A helical patch of aromatic and aliphatic side chains, edged with charged residues, asks a binder to cover greasy surface without stranding polar groups. Here the patch belongs to an HTH MerR-type domain-containing protein from Bacillota, and the binder is a nanobody, numbered sequentially along its chain. All structures and binding outcomes are computed, not measured.

Target: MTISEVSTKFDLSQDTLRYYERIGLIPPVNRNKNGIREYTEEDCKWVDFIKCMRQSAGLPVEVLIEYVGLFQQGGPED

Starting nanobody: QVQLVESGGGLVQPGGSLRLSCAASGFTSSPAIIYWVRQAPGKGPEWLSHMSLSGRTSKYTDSVKGRFTISRDNAKNTLYLQMNSLKPDDTAVYYCVALSAYTPPGHYWGQGTQVTVSS

Computed backbone of the complex, before any changes:
Amino acid sequence: MTISEVSTKFDLSQDTLRYYERIGLIPPVNRNKNGIREYTEEDCKWVDFIKCMRQSAGLPVEVLIEYVGLFQQGGPED
Amino acid sequence: QVQLVESGGGLVQPGGSLRLSCAASGFTSSPAIIYWVRQAPGKGPEWLSHMSLSGRTSKYTDSVKGRFTISRDNAKNTLYLQMNSLKPDDTAVYYCVALSAYTPPGHYWGQGTQVTVSS
């Protein structure tokens, strides 16, 4: 899926999706040969999870970044 | 089956103490992160405290700093919250929440334990 398609599906702005990736709230998204973000099904699971966790319990961003970092090699270090 | 079970709640006078426990079971490995949240009547959930995965650092919301202490026993898969100098404003249902390590992303909530602080 493209960033535009993900933005529509989860009702999140493209800037929010880029921000999530930049700060490590979601794992890094692969780019295709043209340098365009290609969201996988797994990437979409992370986007949905982070949206839900932010909405339901007000969990601090720092905790979610720590969590993502455990399972991703390319995530930002804290 | 994955379960989180809180215990240790009850009725206590202002200035009193309680220790909450959160027992995790049914995990094939320990949860990646486990933390405490409370929900007072008519209010949204409030994150209280978590411990870093290394166990080296603990973080607290401002309203409980200096009064509450988070700890864990990894051998028992149990998280604790020692609550001292309790106030009527601490009255809430207290939950533990776990973020899954085995099939990320994922989360689990306990059923909660009631804490009531009243004279």

Each round makes swaps in the incumbent, the best design so far.

## Round 1: S54K + A101V

For S54K + A101V, predicted binding shows a loss relative to the incumbent. The binder's Ser54, in CDR2, has no stable contact, while Ala101, in CDR3, rests on target Phe71. The variant has no reliable pose, leaving the loss unexplained.

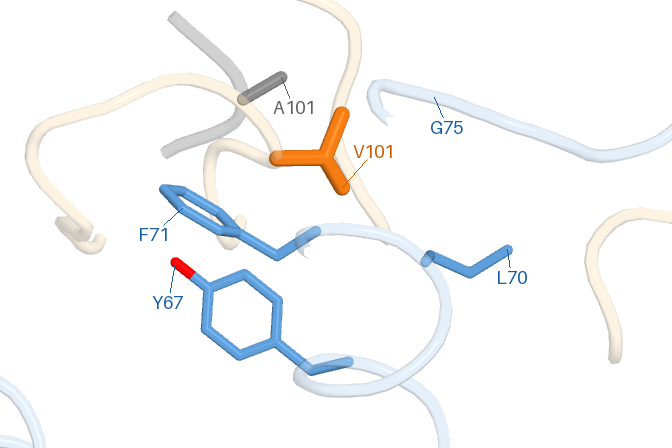
A101V near target Tyr67, Leu70 and Phe71, with the old side chain gray, the new one orange and target residues blue. In every panel, a dashed line is a polar contact in that particular model; the text follows the consensus of the predictions, so the two can differ.

## Round 2: S30T

The S30T variant's predicted affinity is maintained. Neither serine nor threonine at this CDR1 position keeps contact with the target, so the extra methyl probably has nothing to meet.

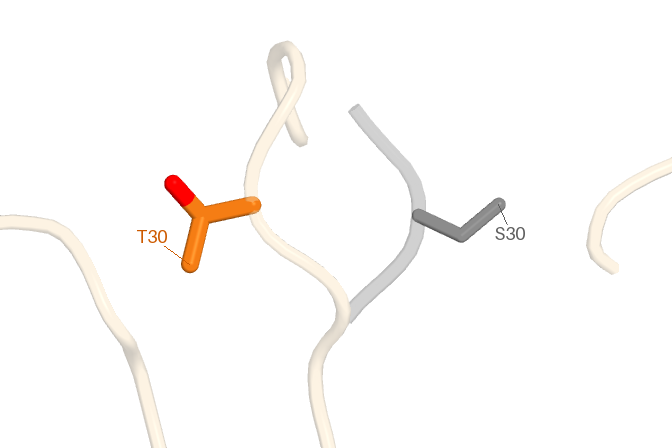
S30T, with the old binder laid onto the new pose and no target residue close enough to draw.

## Round 3: S52G + A101E + H107P

S52G + A101E + H107P brings a steep predicted decline. In the incumbent, CDR2's Ser52 grazes target Glu66, and CDR3's Ala101 and His107 cover target Phe71, Phe49 and Met53. The variant cannot be placed reliably. A carboxylate against Phe71 or a proline distorting the loop could be responsible.

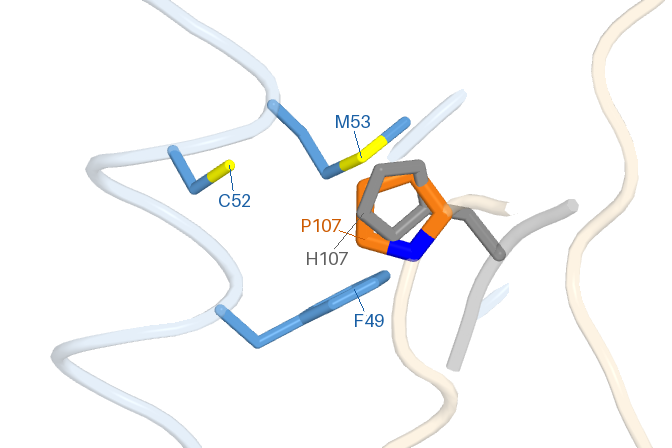
H107P beside target Phe49, Cys52 and Met53.

## Round 4: L99P + A101S + P104I

Modelling L99P + A101S + P104I suggests essentially unchanged binding. In CDR3, Pro99 keeps leucine's contact with target Tyr67, but Ser101 and Ile104 only brush Phe71, and position 104 leaves Trp46. The pose shifts: the binder's Leu53 loses its hydrogen bond to target Glu66, while framework Val37 and Pro45 reach target Ala57 and Ser56. Gains and losses may cancel.

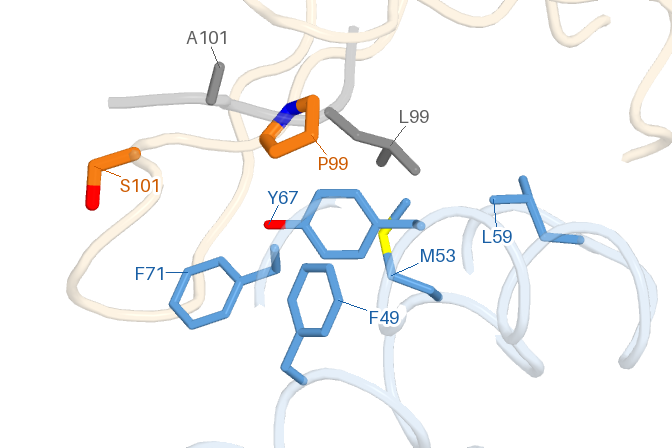
L99P and A101S among target Phe49, Met53, Leu59, Tyr67 and Phe71.

## Round 5: L53I + S58A

For L53I + S58A, predicted binding is on a par with the incumbent. In CDR2, Ile53 reproduces leucine's backbone hydrogen bond to target Glu66 and its packing against Glu66 and Leu70, as might be expected of an isomer. Position 58 stays out of contact.

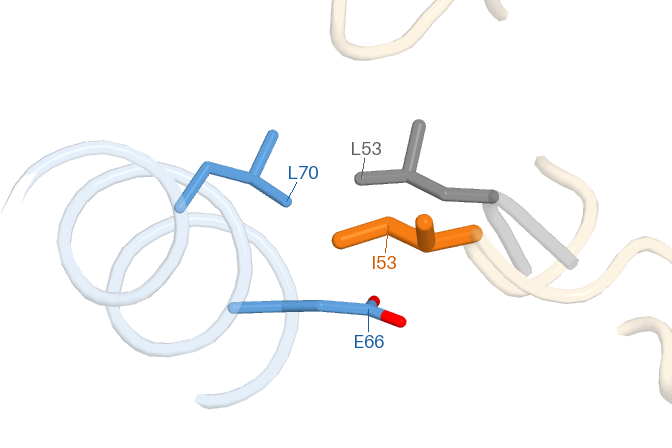
L53I next to target Glu66 and Leu70.

## Round 6: I33L + L53G + L99Y

The I33L + L53G + L99Y variant's predicted affinity falls sharply. The incumbent's Ile33 (CDR1), Leu53 and Leu99 together cover target Val63, Glu66, Tyr67 and Leu70. No dependable pose emerges, but glycine removes packing surface and tyrosine may crowd Tyr67.

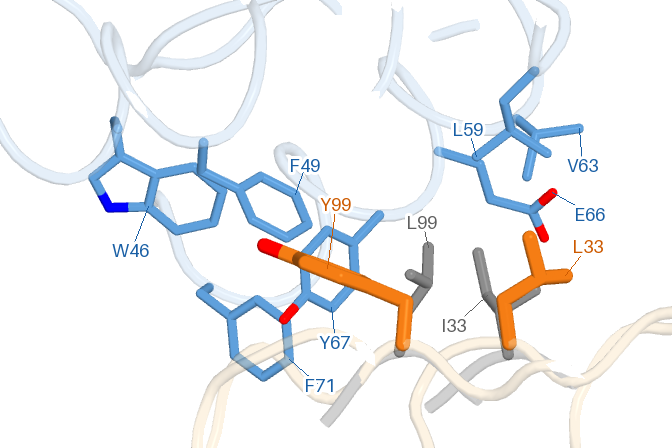
L99Y and I33L laid onto the earlier pose, near target Phe49, Val63, Glu66 and Tyr67.

## Round 7: L53R

L53R gives a predicted improvement and becomes the incumbent. Leucine's contacts with target Glu66 and Leu70 disappear; Arg53 instead lies against target Pro76, and the binder's His50 gains a hydrogen bond to Glu66. Arginine forms no salt bridge, so the benefit may come from its reach and from rearrangement of CDR2.

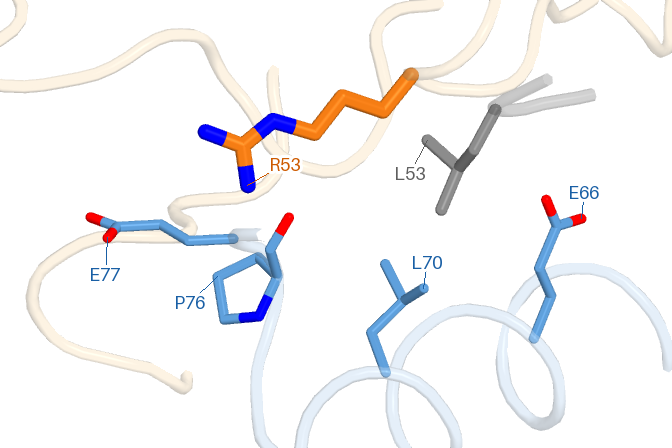
L53R with target Glu66, Leu70, Pro76 and Glu77.

## Round 8: R53T + P104R

Modelling R53T + P104R suggests much poorer binding. The swaps replace the side chain on target Pro76 and a CDR3 proline nestled against target Trp46 and Phe71. The variant's pose is uncertain; threonine may be too short, or arginine unwelcome near target Lys45.

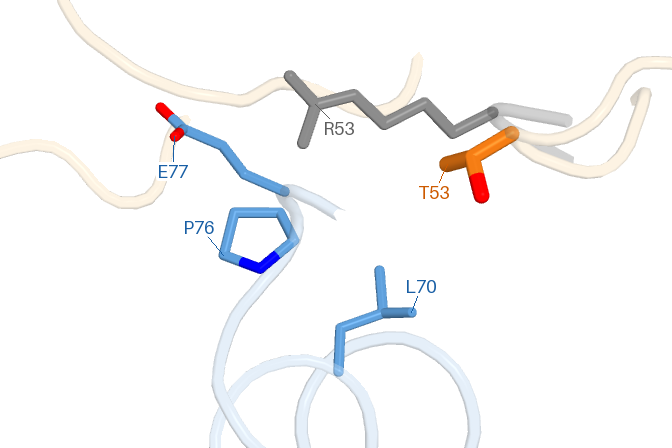
R53T laid onto the earlier pose, near target Leu70, Pro76 and Glu77.

## Round 9: S100N

For S100N, predicted binding falls below the incumbent's. Serine and asparagine at this CDR3 position both make a backbone hydrogen bond to target Tyr67, so the contacts do not explain the loss.

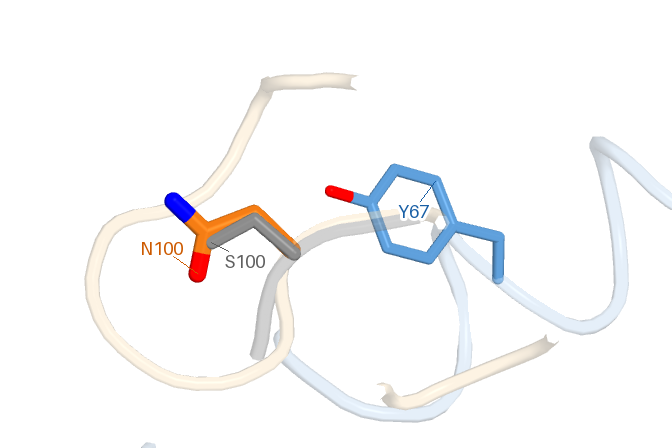
S100N beside target Tyr67.

## Round 10: T103G + P104M + H107Y

The T103G + P104M + H107Y variant's predicted affinity decreases. In CDR3, Gly103 skims target Phe71, and Tyr107 adds Cys52 to histidine's partners. Met104, however, trades proline's contacts with target Trp46 and Phe71 for Glu42 and Lys45, and the binder's His50 leaves target Val63. Lost hydrophobic cover or a floppier loop may be the cost.

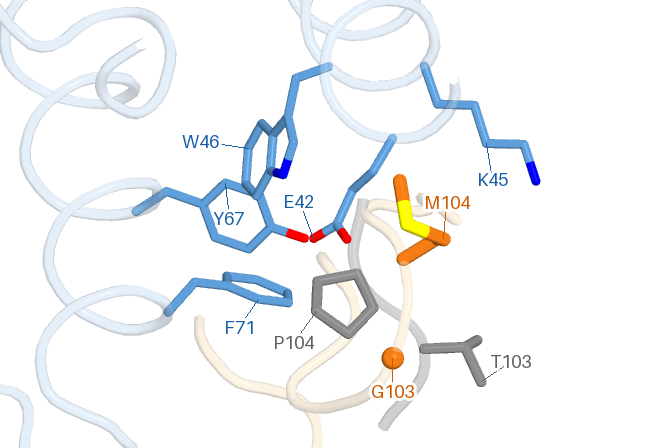
P104M and T103G near target Glu42, Lys45, Trp46 and Phe71.

## Round 11: T103F + G106D

T103F + G106D yields a predicted improvement, and both swaps carry forward. Thr103 has no lasting contact, whereas Phe103 lies against target Glu42, Lys45 and Trp46. Asp106 gives up glycine's backbone hydrogen bond to target Tyr67 and only grazes Tyr67 and Phe49; the binder's Arg53 also leaves Pro76. The ring's new packing is the likelier benefit, though neither swap is tested alone.

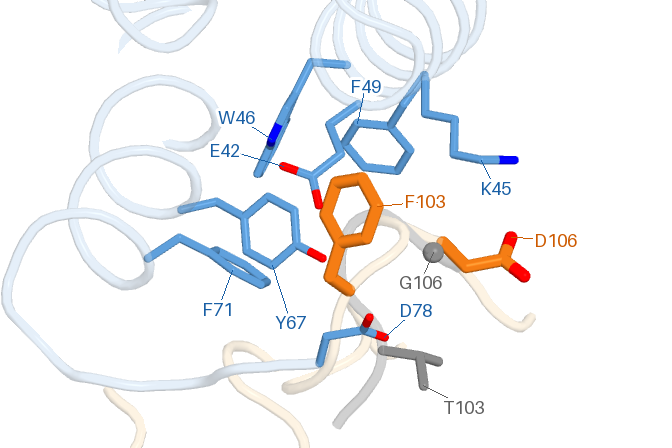
T103F and G106D with target Glu42, Lys45, Trp46, Phe49 and Tyr67.

## Round 12: L99D + Y102T + F103E

Modelling L99D + Y102T + F103E suggests far weaker binding. Asp99 replaces leucine's packing on target Tyr67 with a hydrogen bond and meets Phe49. Thr102, like tyrosine, just brushes target Phe71, and Glu103 only skims Glu42 and Trp46, which phenylalanine covers. Desolvating carboxylates beside aromatic rings, one also near Glu42, probably costs more than the hydrogen bond repays.

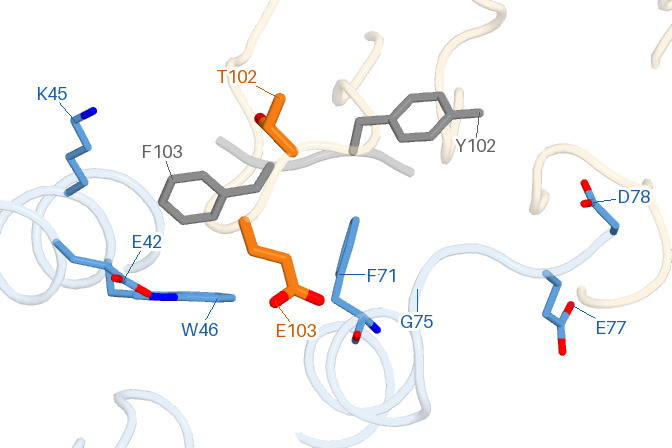
F103E and Y102T near target Glu42, Lys45, Trp46 and Phe71.

## Round 13: Y35R + F103Y + P105T

For Y35R + F103Y + P105T, predicted binding drops far below the incumbent's. The binder's Tyr35 (CDR1) originally rests on target Leu59, Phe103 on Glu42, Lys45 and Trp46, and Pro105 on Trp46, Phe49 and Tyr67. All three swaps add polarity at packed positions, a plausible cause, but there is no trustworthy pose to check.

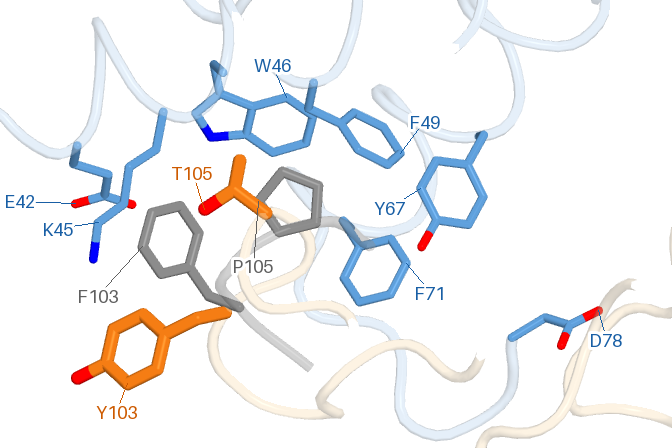
P105T and F103Y near target Lys45, Trp46, Phe49 and Tyr67.

## Round 14: Y102R + F103S

The Y102R + F103S variant's predicted affinity decreases greatly. Arg102 stays as marginal at target Phe71 as tyrosine. Ser103 hydrogen-bonds to target Glu42 but loses phenylalanine's packing on Glu42, Lys45 and Trp46. An exposed hydrogen bond, competing with water, seems a poor substitute for the ring.

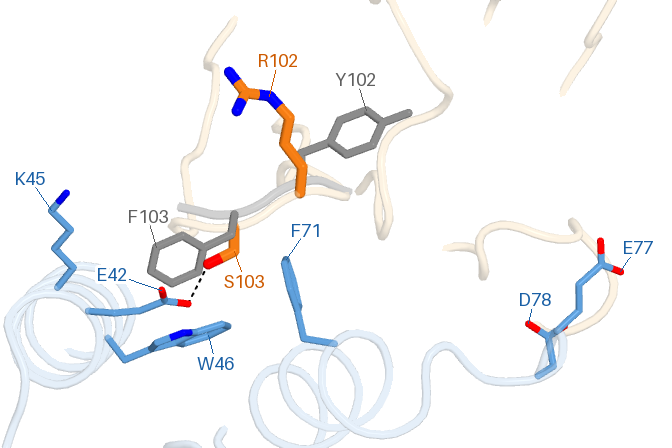
F103S and Y102R with target Glu42, Lys45, Trp46 and Phe71.

## Round 15: L99D + P105Y

L99D + P105Y brings a large predicted decline. The incumbent's Leu99 and Pro105 both contact target Tyr67, and Pro105 also meets Trp46 and Phe49. No convincing pose results. Aspartate may again suit this aromatic surface badly, and tyrosine may overfill proline's space.

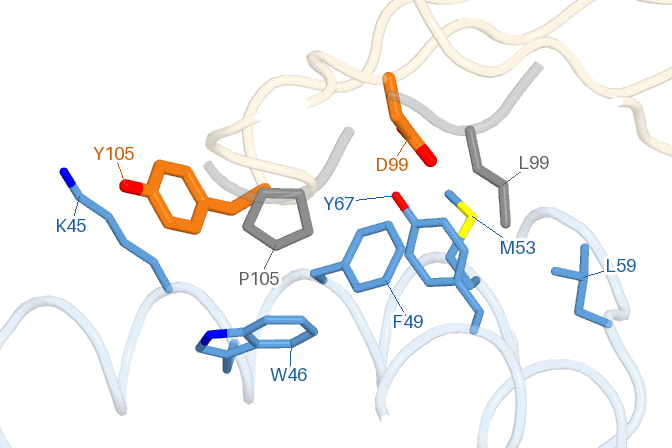
P105Y and L99D among target Trp46, Phe49, Met53 and Tyr67.

## Round 16: S54K + S100P + A101V

Modelling S54K + S100P + A101V suggests better binding, making this the incumbent. Where Ser54 has no steady partner, Lys54 contacts target Asp78 and forms a backbone hydrogen bond with it. Pro100 keeps the backbone bond to target Tyr67, and Val101 packs against Leu70 and Phe71, where alanine only grazes Phe71 and Pro76. The binder's Ile33 leaves Glu66 and Tyr67.

S54K + A101V loses in round 1, so context matters. Proline may stiffen CDR3 in a shape that seats the valine, but the swaps retained since then could also account for the difference.

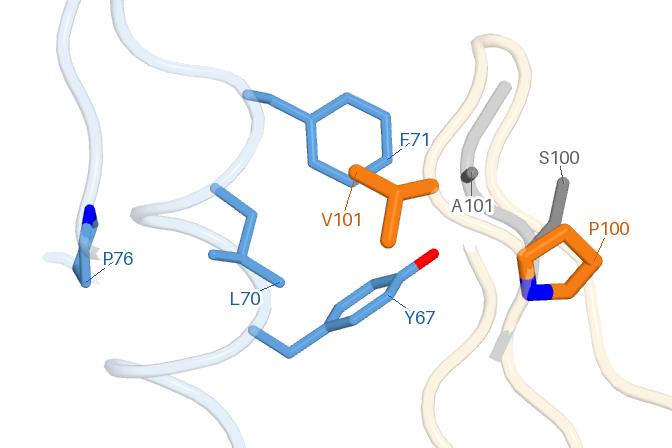
A101V and S100P beside target Tyr67, Leu70, Phe71 and Pro76.

## Round 17: G55R

For G55R, predicted binding shows a large loss. Gly55, in CDR2, makes a backbone hydrogen bond to target Asp78; Arg55 loses it and merely brushes Glu66. The loop probably needs a backbone shape that glycine adopts easily, and positive charge near acidic residues does not compensate.

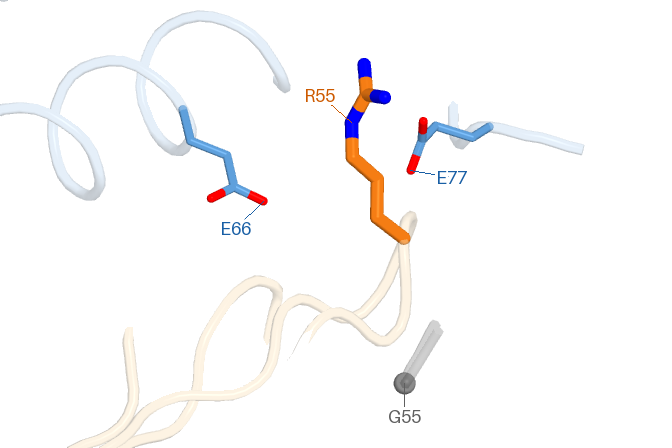
G55R near target Glu66 and Glu77, with the old binder laid onto the new pose.

## What the target wants

The best design is the round 16 variant, carrying L53R + S54K + S100P + A101V + T103F + G106D. It is predicted to bind far better than the start, with a confidently modelled interface.

Final nanobody: QVQLVESGGGLVQPGGSLRLSCAASGFTSSPAIIYWVRQAPGKGPEWLSHMSRKGRTSKYTDSVKGRFTISRDNAKNTLYLQMNSLKPDDTAVYYCVALPVYFPPDHYWGQGTQVTVSS

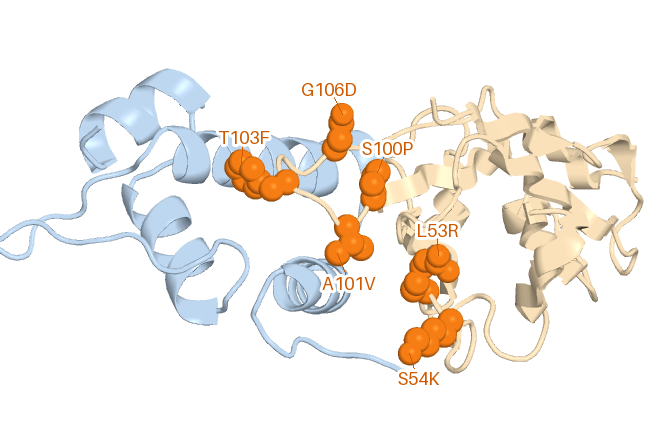
The final complex, with the target pale blue, the binder pale orange and side chains that differ from the start as orange spheres.

The predictions favor a largely nonpolar CDR3 across the target's aromatic face. That means the binder's Leu99 on Phe49, Met53 and Tyr67; Val101 on Leu70 and Phe71; a ring, Phe103, on Glu42, Lys45 and Trp46; compact Pro105 on Trp46 and Phe49; and His107 on Phe49, Cys52 and Met53. Pro100 supplies a backbone hydrogen bond to Tyr67. The binder's Tyr35, Pro45, Trp47 and Trp109 extend the cover over target Ser56 through Pro60 and Val63.

At the acidic edge, they favor polar and basic partners: the binder's His50 and Lys59 hold target Glu66 by a hydrogen bond and a salt bridge, while Ser52, Lys54, Gly55 and Arg56 bond to target Asp78, largely through backbone. Arginine is preferred at 53. Asp78 ends the modelled chain, so its contacts may differ in a longer protein.

The predictions disfavor replacing Gly55 with arginine or putting asparagine at 100. Less certainly, since these swaps come in combinations, they disfavor carboxylates at 99, 101 and 103, and trading Phe103 or Pro105 for more polar side chains.